A binder for this site on 6-carboxy-5,6,7,8-tetrahydropterin synthase has to fit a surface that is only partly greasy. Alanines and a glycine leave stretches of strand with little side-chain cover, while the nearby loops present a leucine, a tyrosine and histidines. Charges of both signs are mixed in, so burying the nonpolar parts risks leaving polar groups without partners.

Target sequence: MIITQAFHFEAAHRLPAVPVGHRCYALHGHSYRVELRLEGPVDPQSGWVVDFFAIENAFAPLLAILDHHYLNEIDGLENPTAENIALWIWQRMRAQLPLLAAVLVFETPHCWAEYRGD

The starting design, a 63-residue minibinder with two helices: NNNTGTPRERRYRRFLELRREFLGAIAGYEALAREQGSLAADEEERYQVFKRVLARLEEEARQ

Backbone model:
Amino acid sequence: MIITQAFHFEAAHRLPAVPVGHRCYALHGHSYRVELRLEGPVDPQSGWVVDFFAIENAFAPLLAILDHHYLNEIDGLENPTAENIALWIWQRMRAQLPLLAAVLVFETPHCWAEYRGD
Amino acid sequence: NNNTGTPRERRYRRFLELRREFLGAIAGYEALAREQGSLAADEEERYQVFKRVLARLEEEARQ
């Protein structure tokens, strides 16, 4: 069974690795969506793969770091592409959520990165 | 020289540089609103994000 929980945050960033004339070199703001996907058996007593509240509580500290922040000042996010944000989240969540199967980071409703730990 | 001073003084200089950039972006959106009569939905969203990030930067600089 796969379960997904979605979160939102707002942040500003700059992409220092793009060319100076690129639209993303300048300071930009986004409303991000994050999807955490967990995969495992449904527990026959609870009826859950994992309690969604437990996922929310585990992610809340990272969400507080990301939300309303200038991402480039966060350690490990000096180049804060959607791909690097997904990696950064995975690396900090995997130990707490051993059933974590994917992290999706949406910069817009139609543009996202998906990291599966590989 | 950006490497001079204590760690606290260097952090405060970085904050002042970022503050200036965010205020410039905010002023740009405010000028655009005056020129157009309003902001489009995506422009308003970016404007509000910049204001909220600046507020957090200012709060952290007081700590």

Every structure and outcome here is a model's prediction about the interface, and none has been measured in a lab.

## Mutant 1: L18I

Leu18 sits in the binder's first helix and has no dependable contacts, since the starting design cannot be placed on the target with confidence. With isoleucine, the ranking hardly moves. Ile18 lies against the target's Tyr70 and Glu73, but that appears insufficient here, and the edit is dropped.

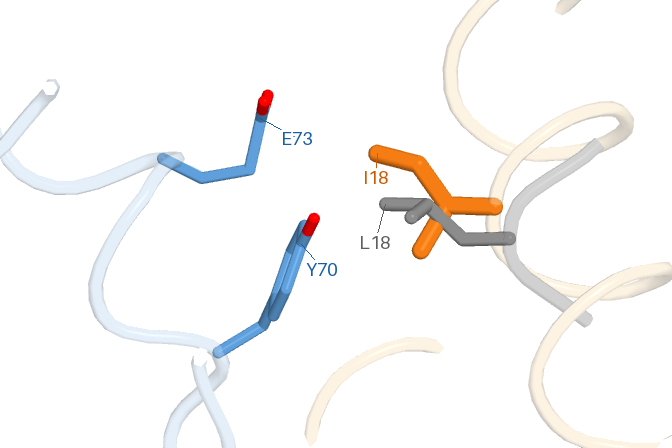
L18I, with the old side chain in gray, the new one in orange and the target's Tyr70 and Glu73 in blue. These views use one predicted model apiece and draw its polar contacts as dashes; a bond that most other predictions lack is treated as absent in the text.

## Mutant 2: F50L

Phe50, in the second helix, likewise has no reliable partners. Replacing it with leucine is predicted to boost binding greatly. Leu50 nestles against the target's Leu27 and His28, where it probably fits more easily than a rigid aromatic ring. This mutant becomes the working design.

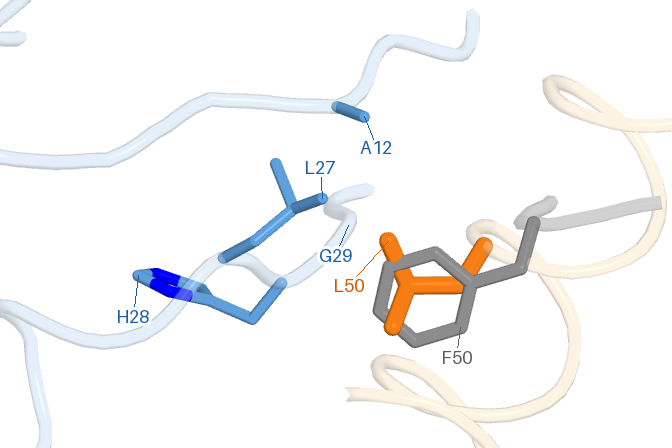
F50L beside the target's Ala12, Leu27, His28 and Gly29.

## Mutant 3: V49I

The binder's neighboring Val49 rests on the target's strand residues Glu10, Ala11, Gly29 and His30. Isoleucine, one carbon larger, ranks worse. It keeps those partners and reaches Ser31, but the binder's Asp42 loses its salt bridge to target Arg23, and binder Arg46 comes off target His28. The added bulk may nudge the helix out of place, and valine stays.

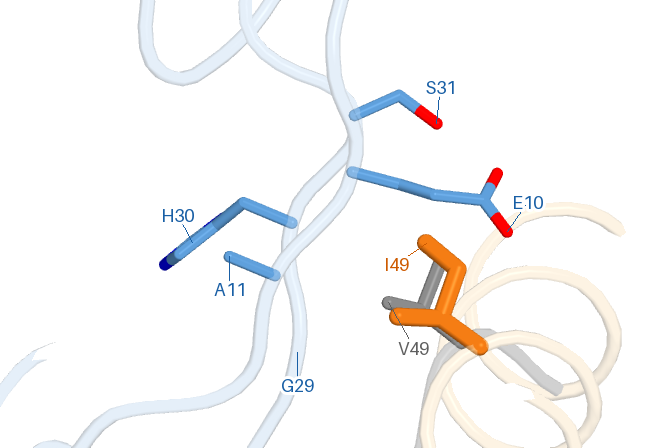
V49I with target residues Glu10, Ala11, Gly29, His30 and Ser31.

## Mutant 4: V49N

The same strand-facing valine now becomes asparagine, which is similar in size but polar. This edit is expected to hurt badly and is rejected. The binder no longer has a convincing placement, plausibly because burying an amide strips away water without supplying replacement hydrogen bonds.

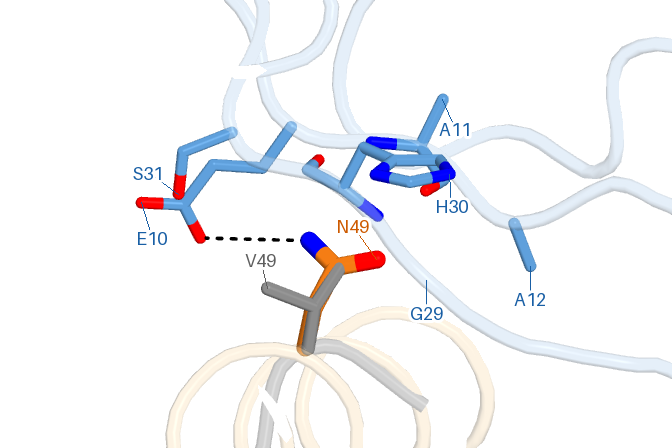
V49N among target strand residues including Glu10, Ala11, Gly29 and His30.

## Mutant 5: L18I + G24A + E60Q

In the working design, Leu18 touches the target's Tyr70 and Glu73, Gly24 has no regular partner, and Glu60 grazes target His69. The triple mutant comes out ahead in the prediction, and all three edits carry forward. Each new residue has the same contacts as the old, so these do not explain the gain. Alanine may steady the first helix and glutamine removes a charge, but no single edit can take the credit.

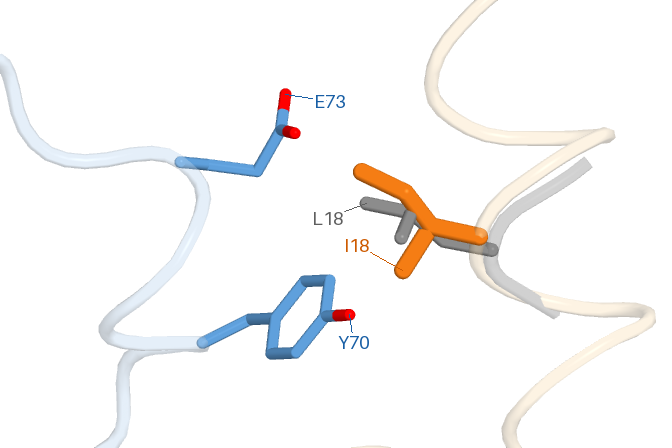
The L18I edit next to the target's Tyr70 and Glu73.

## Mutant 6: R46L

Arg46, in the second helix, leans on the target's His28 and shares a backbone-to-backbone hydrogen bond with Gly29, though its positive charge sits near that of target Arg23. Leucine ranks far worse and is not kept. It only brushes target Gly29 and His30, and the binder's Tyr29 parts from target His28. Losing the hydrogen bond probably outweighs any relief from repulsion.

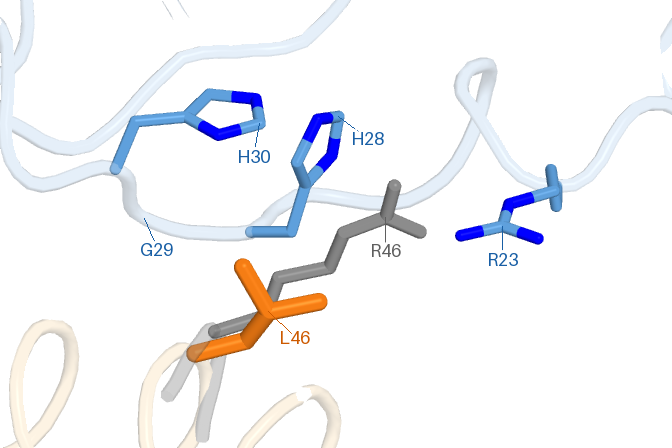
R46L with the target's Arg23, His28, Gly29 and His30.

## Mutant 7: R46D

Aspartate reverses the charge of the same arginine, next to target Arg23, His28 and Gly29. The swap is predicted to diminish binding, so it is set aside. Asp46 skims all three, with neither a salt bridge nor the Gly29 hydrogen bond. Elsewhere, binder Tyr29 leaves target His28, Val49 trades target His30 for Ala11, and Arg56 gains a hydrogen bond to the target's Asp67 backbone. A complementary charge seems a poor substitute for anchoring to the strand.

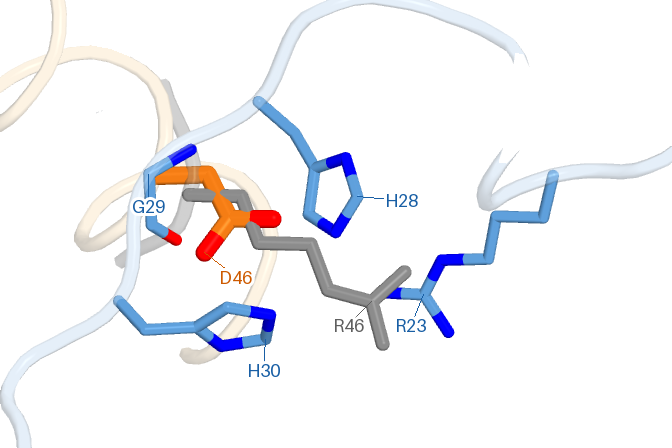
R46D near target residues Arg23, His28, Gly29 and His30.

## Mutant 8: R14I + R52K + R56E

Three binder arginines change together: Arg14 and Arg52 form salt bridges with the target's Glu73 and Glu10, respectively, and Arg56 lies against its His68. The mutant comes out far behind in the prediction, and the arginines remain. Lys52 and Glu56 keep their partners and Val49 picks up target Ala11, but Ile14 makes no lasting contact. The lost Glu73 bridge is a reasonable suspect, although the edits cannot be judged separately.

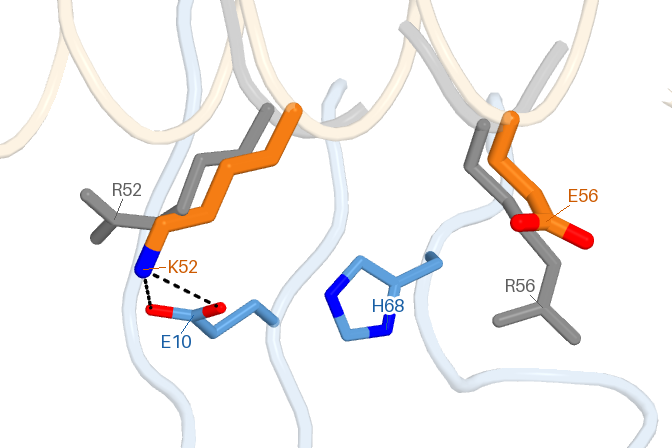
R52K + R56E with the target's Glu10 and His68.

## Mutant 9: R46S

Binder Arg46, still touching target His28 and bonded to Gly29, is shortened to serine. This edit is expected to help, and it joins the working design. Ser46 sits against Gly29 and hydrogen-bonds to its backbone. Binder Arg52 adds packing against target Glu10, while Val49 exchanges target His30 for Ala11.

Serine likely succeeds by holding the strand without placing a positive charge near Arg23. The contact between binder Tyr29 and target His28 disappears here too, so its loss alone cannot explain the leucine and aspartate results.

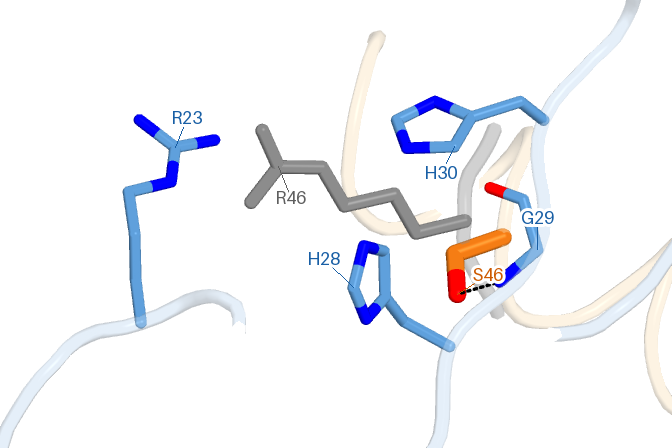
R46S alongside the target's Arg23, His28, Gly29 and His30.

## Mutant 10: V53F

Val53, in the second helix, is tucked among the target's Ala11, Ala12, His68 and His69. Phenylalanine is predicted to diminish binding sharply and is discarded. The ring keeps all but Ala11, while binder Arg52 loses its packing on target Glu10. The space appears too tight for a large aromatic group.

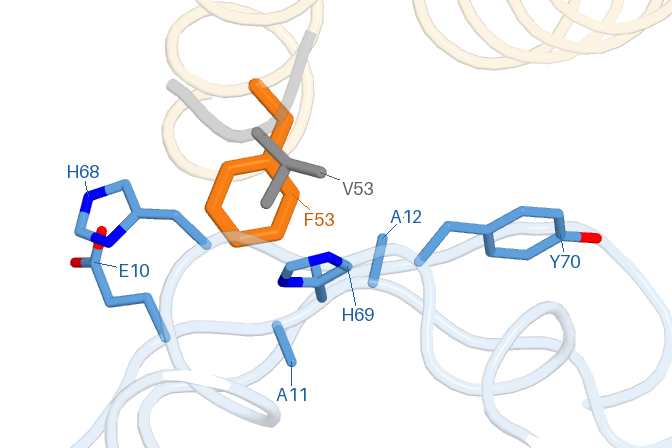
V53F amid target residues including Ala11, Ala12, His68 and His69.

## Mutant 11: A24G

Ala24, which has no consistent contact with the target, reverts to glycine. The mutant ranks about the same, so alanine stays. Gly24 finds no partner either, suggesting that G24A contributes little to the earlier triple mutant.

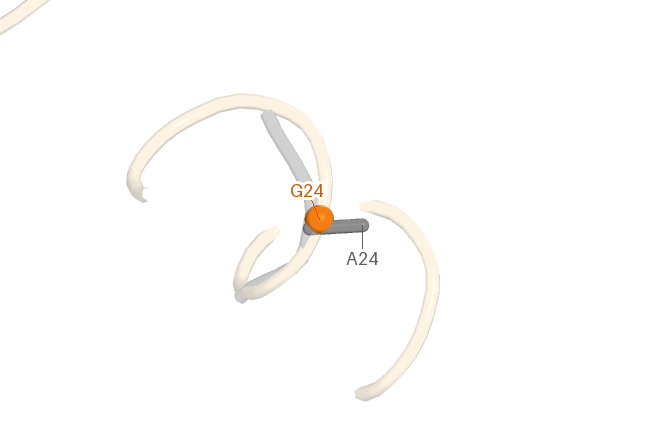
A24G, with no target residue near enough to draw.

## Mutant 12: Q60F

Near the binder's end, Gln60 now hydrogen-bonds to the target's His69. Phenylalanine comes out roughly level in the prediction, despite making no steady contact. That bond therefore looks dispensable, though the working design retains glutamine.

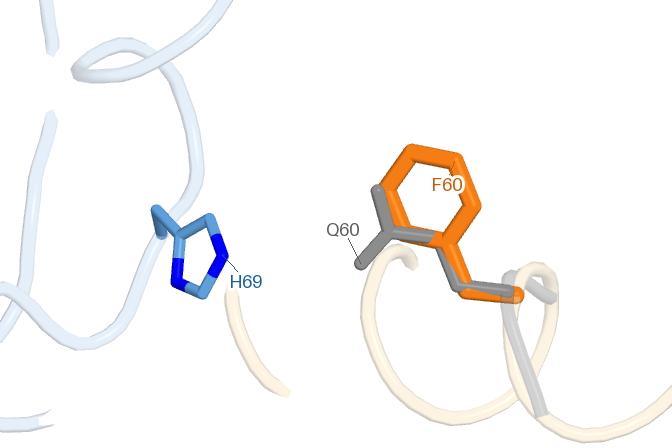
Q60F and the target's His69.

## Mutant 13: I18Q

Ile18 in the first helix covers the target's Tyr70 and Glu73. Glutamine ranks worse and is not adopted. It still touches Tyr70 but loses Glu73, suggesting that a branched hydrocarbon covers this patch better than a flexible amide.

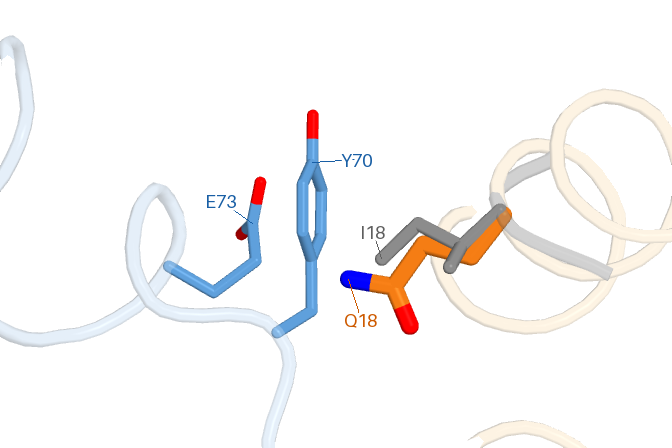
I18Q beside target residues Tyr70 and Glu73.

## Mutant 14: L50F

Binder Leu50, seated on the target's Leu27 and His28, returns to phenylalanine. The reversal is expected to hurt a great deal, and leucine stays. Phe50 keeps both partners and adds target Ala12, and the binder's Arg14, Glu45 and Val49 also gain contacts. However, Ala25 leaves target Leu27, Asp42 loses its bridge to target Arg23, and Ser46 no longer packs against target Gly29. The ring probably forces the binder into a less favorable position, for which the new contacts do not compensate.

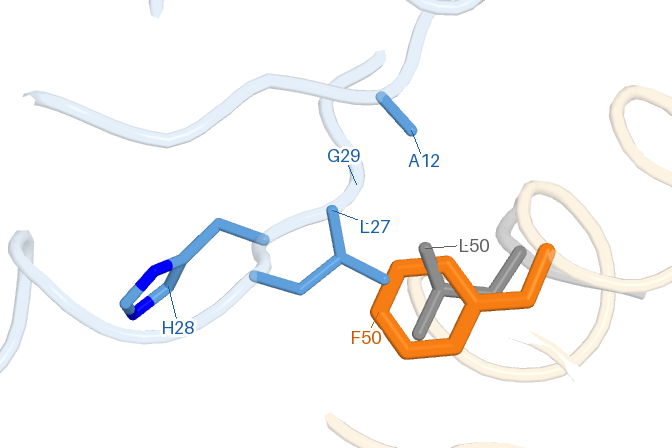
L50F with the target's Ala12, Leu27, His28 and Gly29.

## Mutant 15: D42E + R52H + L57I

Along the second helix, Asp42 and Arg52 form salt bridges with the target's Arg23 and Glu10, and Leu57 just reaches its Tyr70. Together, the edits leave predicted binding about where it was, and none is kept. Glu42 has no stable partner, His52 hydrogen-bonds to Glu10, and Ile57 remains marginal. Both bridges may be negotiable, unless opposing effects cancel.

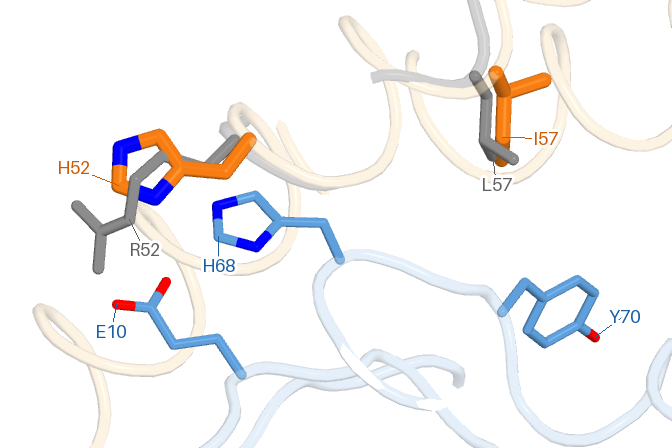
R52H + L57I near the target's Glu10, His68 and Tyr70.

## Mutant 16: Q36Y

Gln36, at the end of the first helix, has no persistent contact with the target. Tyrosine makes little difference to the ranking. It does not engage the target either, which probably explains the tie, and the working design is unchanged.

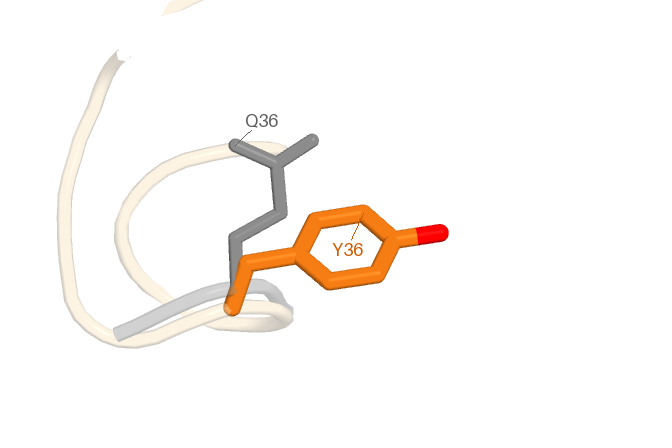
Q36Y, with no target residue close enough to show.

## What the target wants

The best design overall is mutant 9, which carries L18I + G24A + R46S + F50L + E60Q and ranks far better than the start.

Final sequence: NNNTGTPRERRYRRFLEIRREFLAAIAGYEALAREQGSLAADEEESYQVLKRVLARLEEQARQ

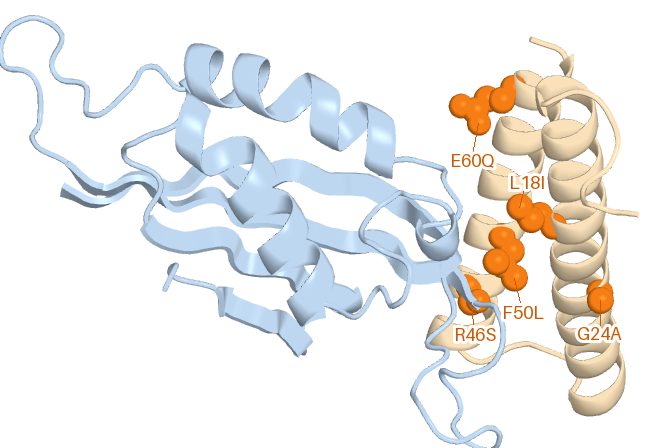
The final complex, with the target in pale blue, the binder in pale orange and side chains that differ from the start as orange spheres.

The predictions favor compact aliphatic side chains along the binder's second helix: Val49 on the target's strands, Leu50 against its Leu27 and His28, and Val53 between its strand alanines and loop histidines. Binder position 46 does best with serine, small and able to hydrogen-bond to the target's Gly29 backbone. On the first helix, hydrophobic Ile18 is preferred to glutamine over target Tyr70 and Glu73. Binder Phe22 and Ala25 extend the packing onto target Leu27, though neither is varied.

Around this core, binder Arg14, Glu21, Asp42 and Arg52 pair with target Glu73, Arg14, Arg23 and Glu10, respectively, but no mutant isolates the value of any one bridge. Binder positions 24, 36 and 60 tolerate the single edits tried. The predictions argue against phenylalanine at 50 or 53, added bulk or polarity at 49, leucine or aspartate at 46, and the combination R14I + R52K + R56E.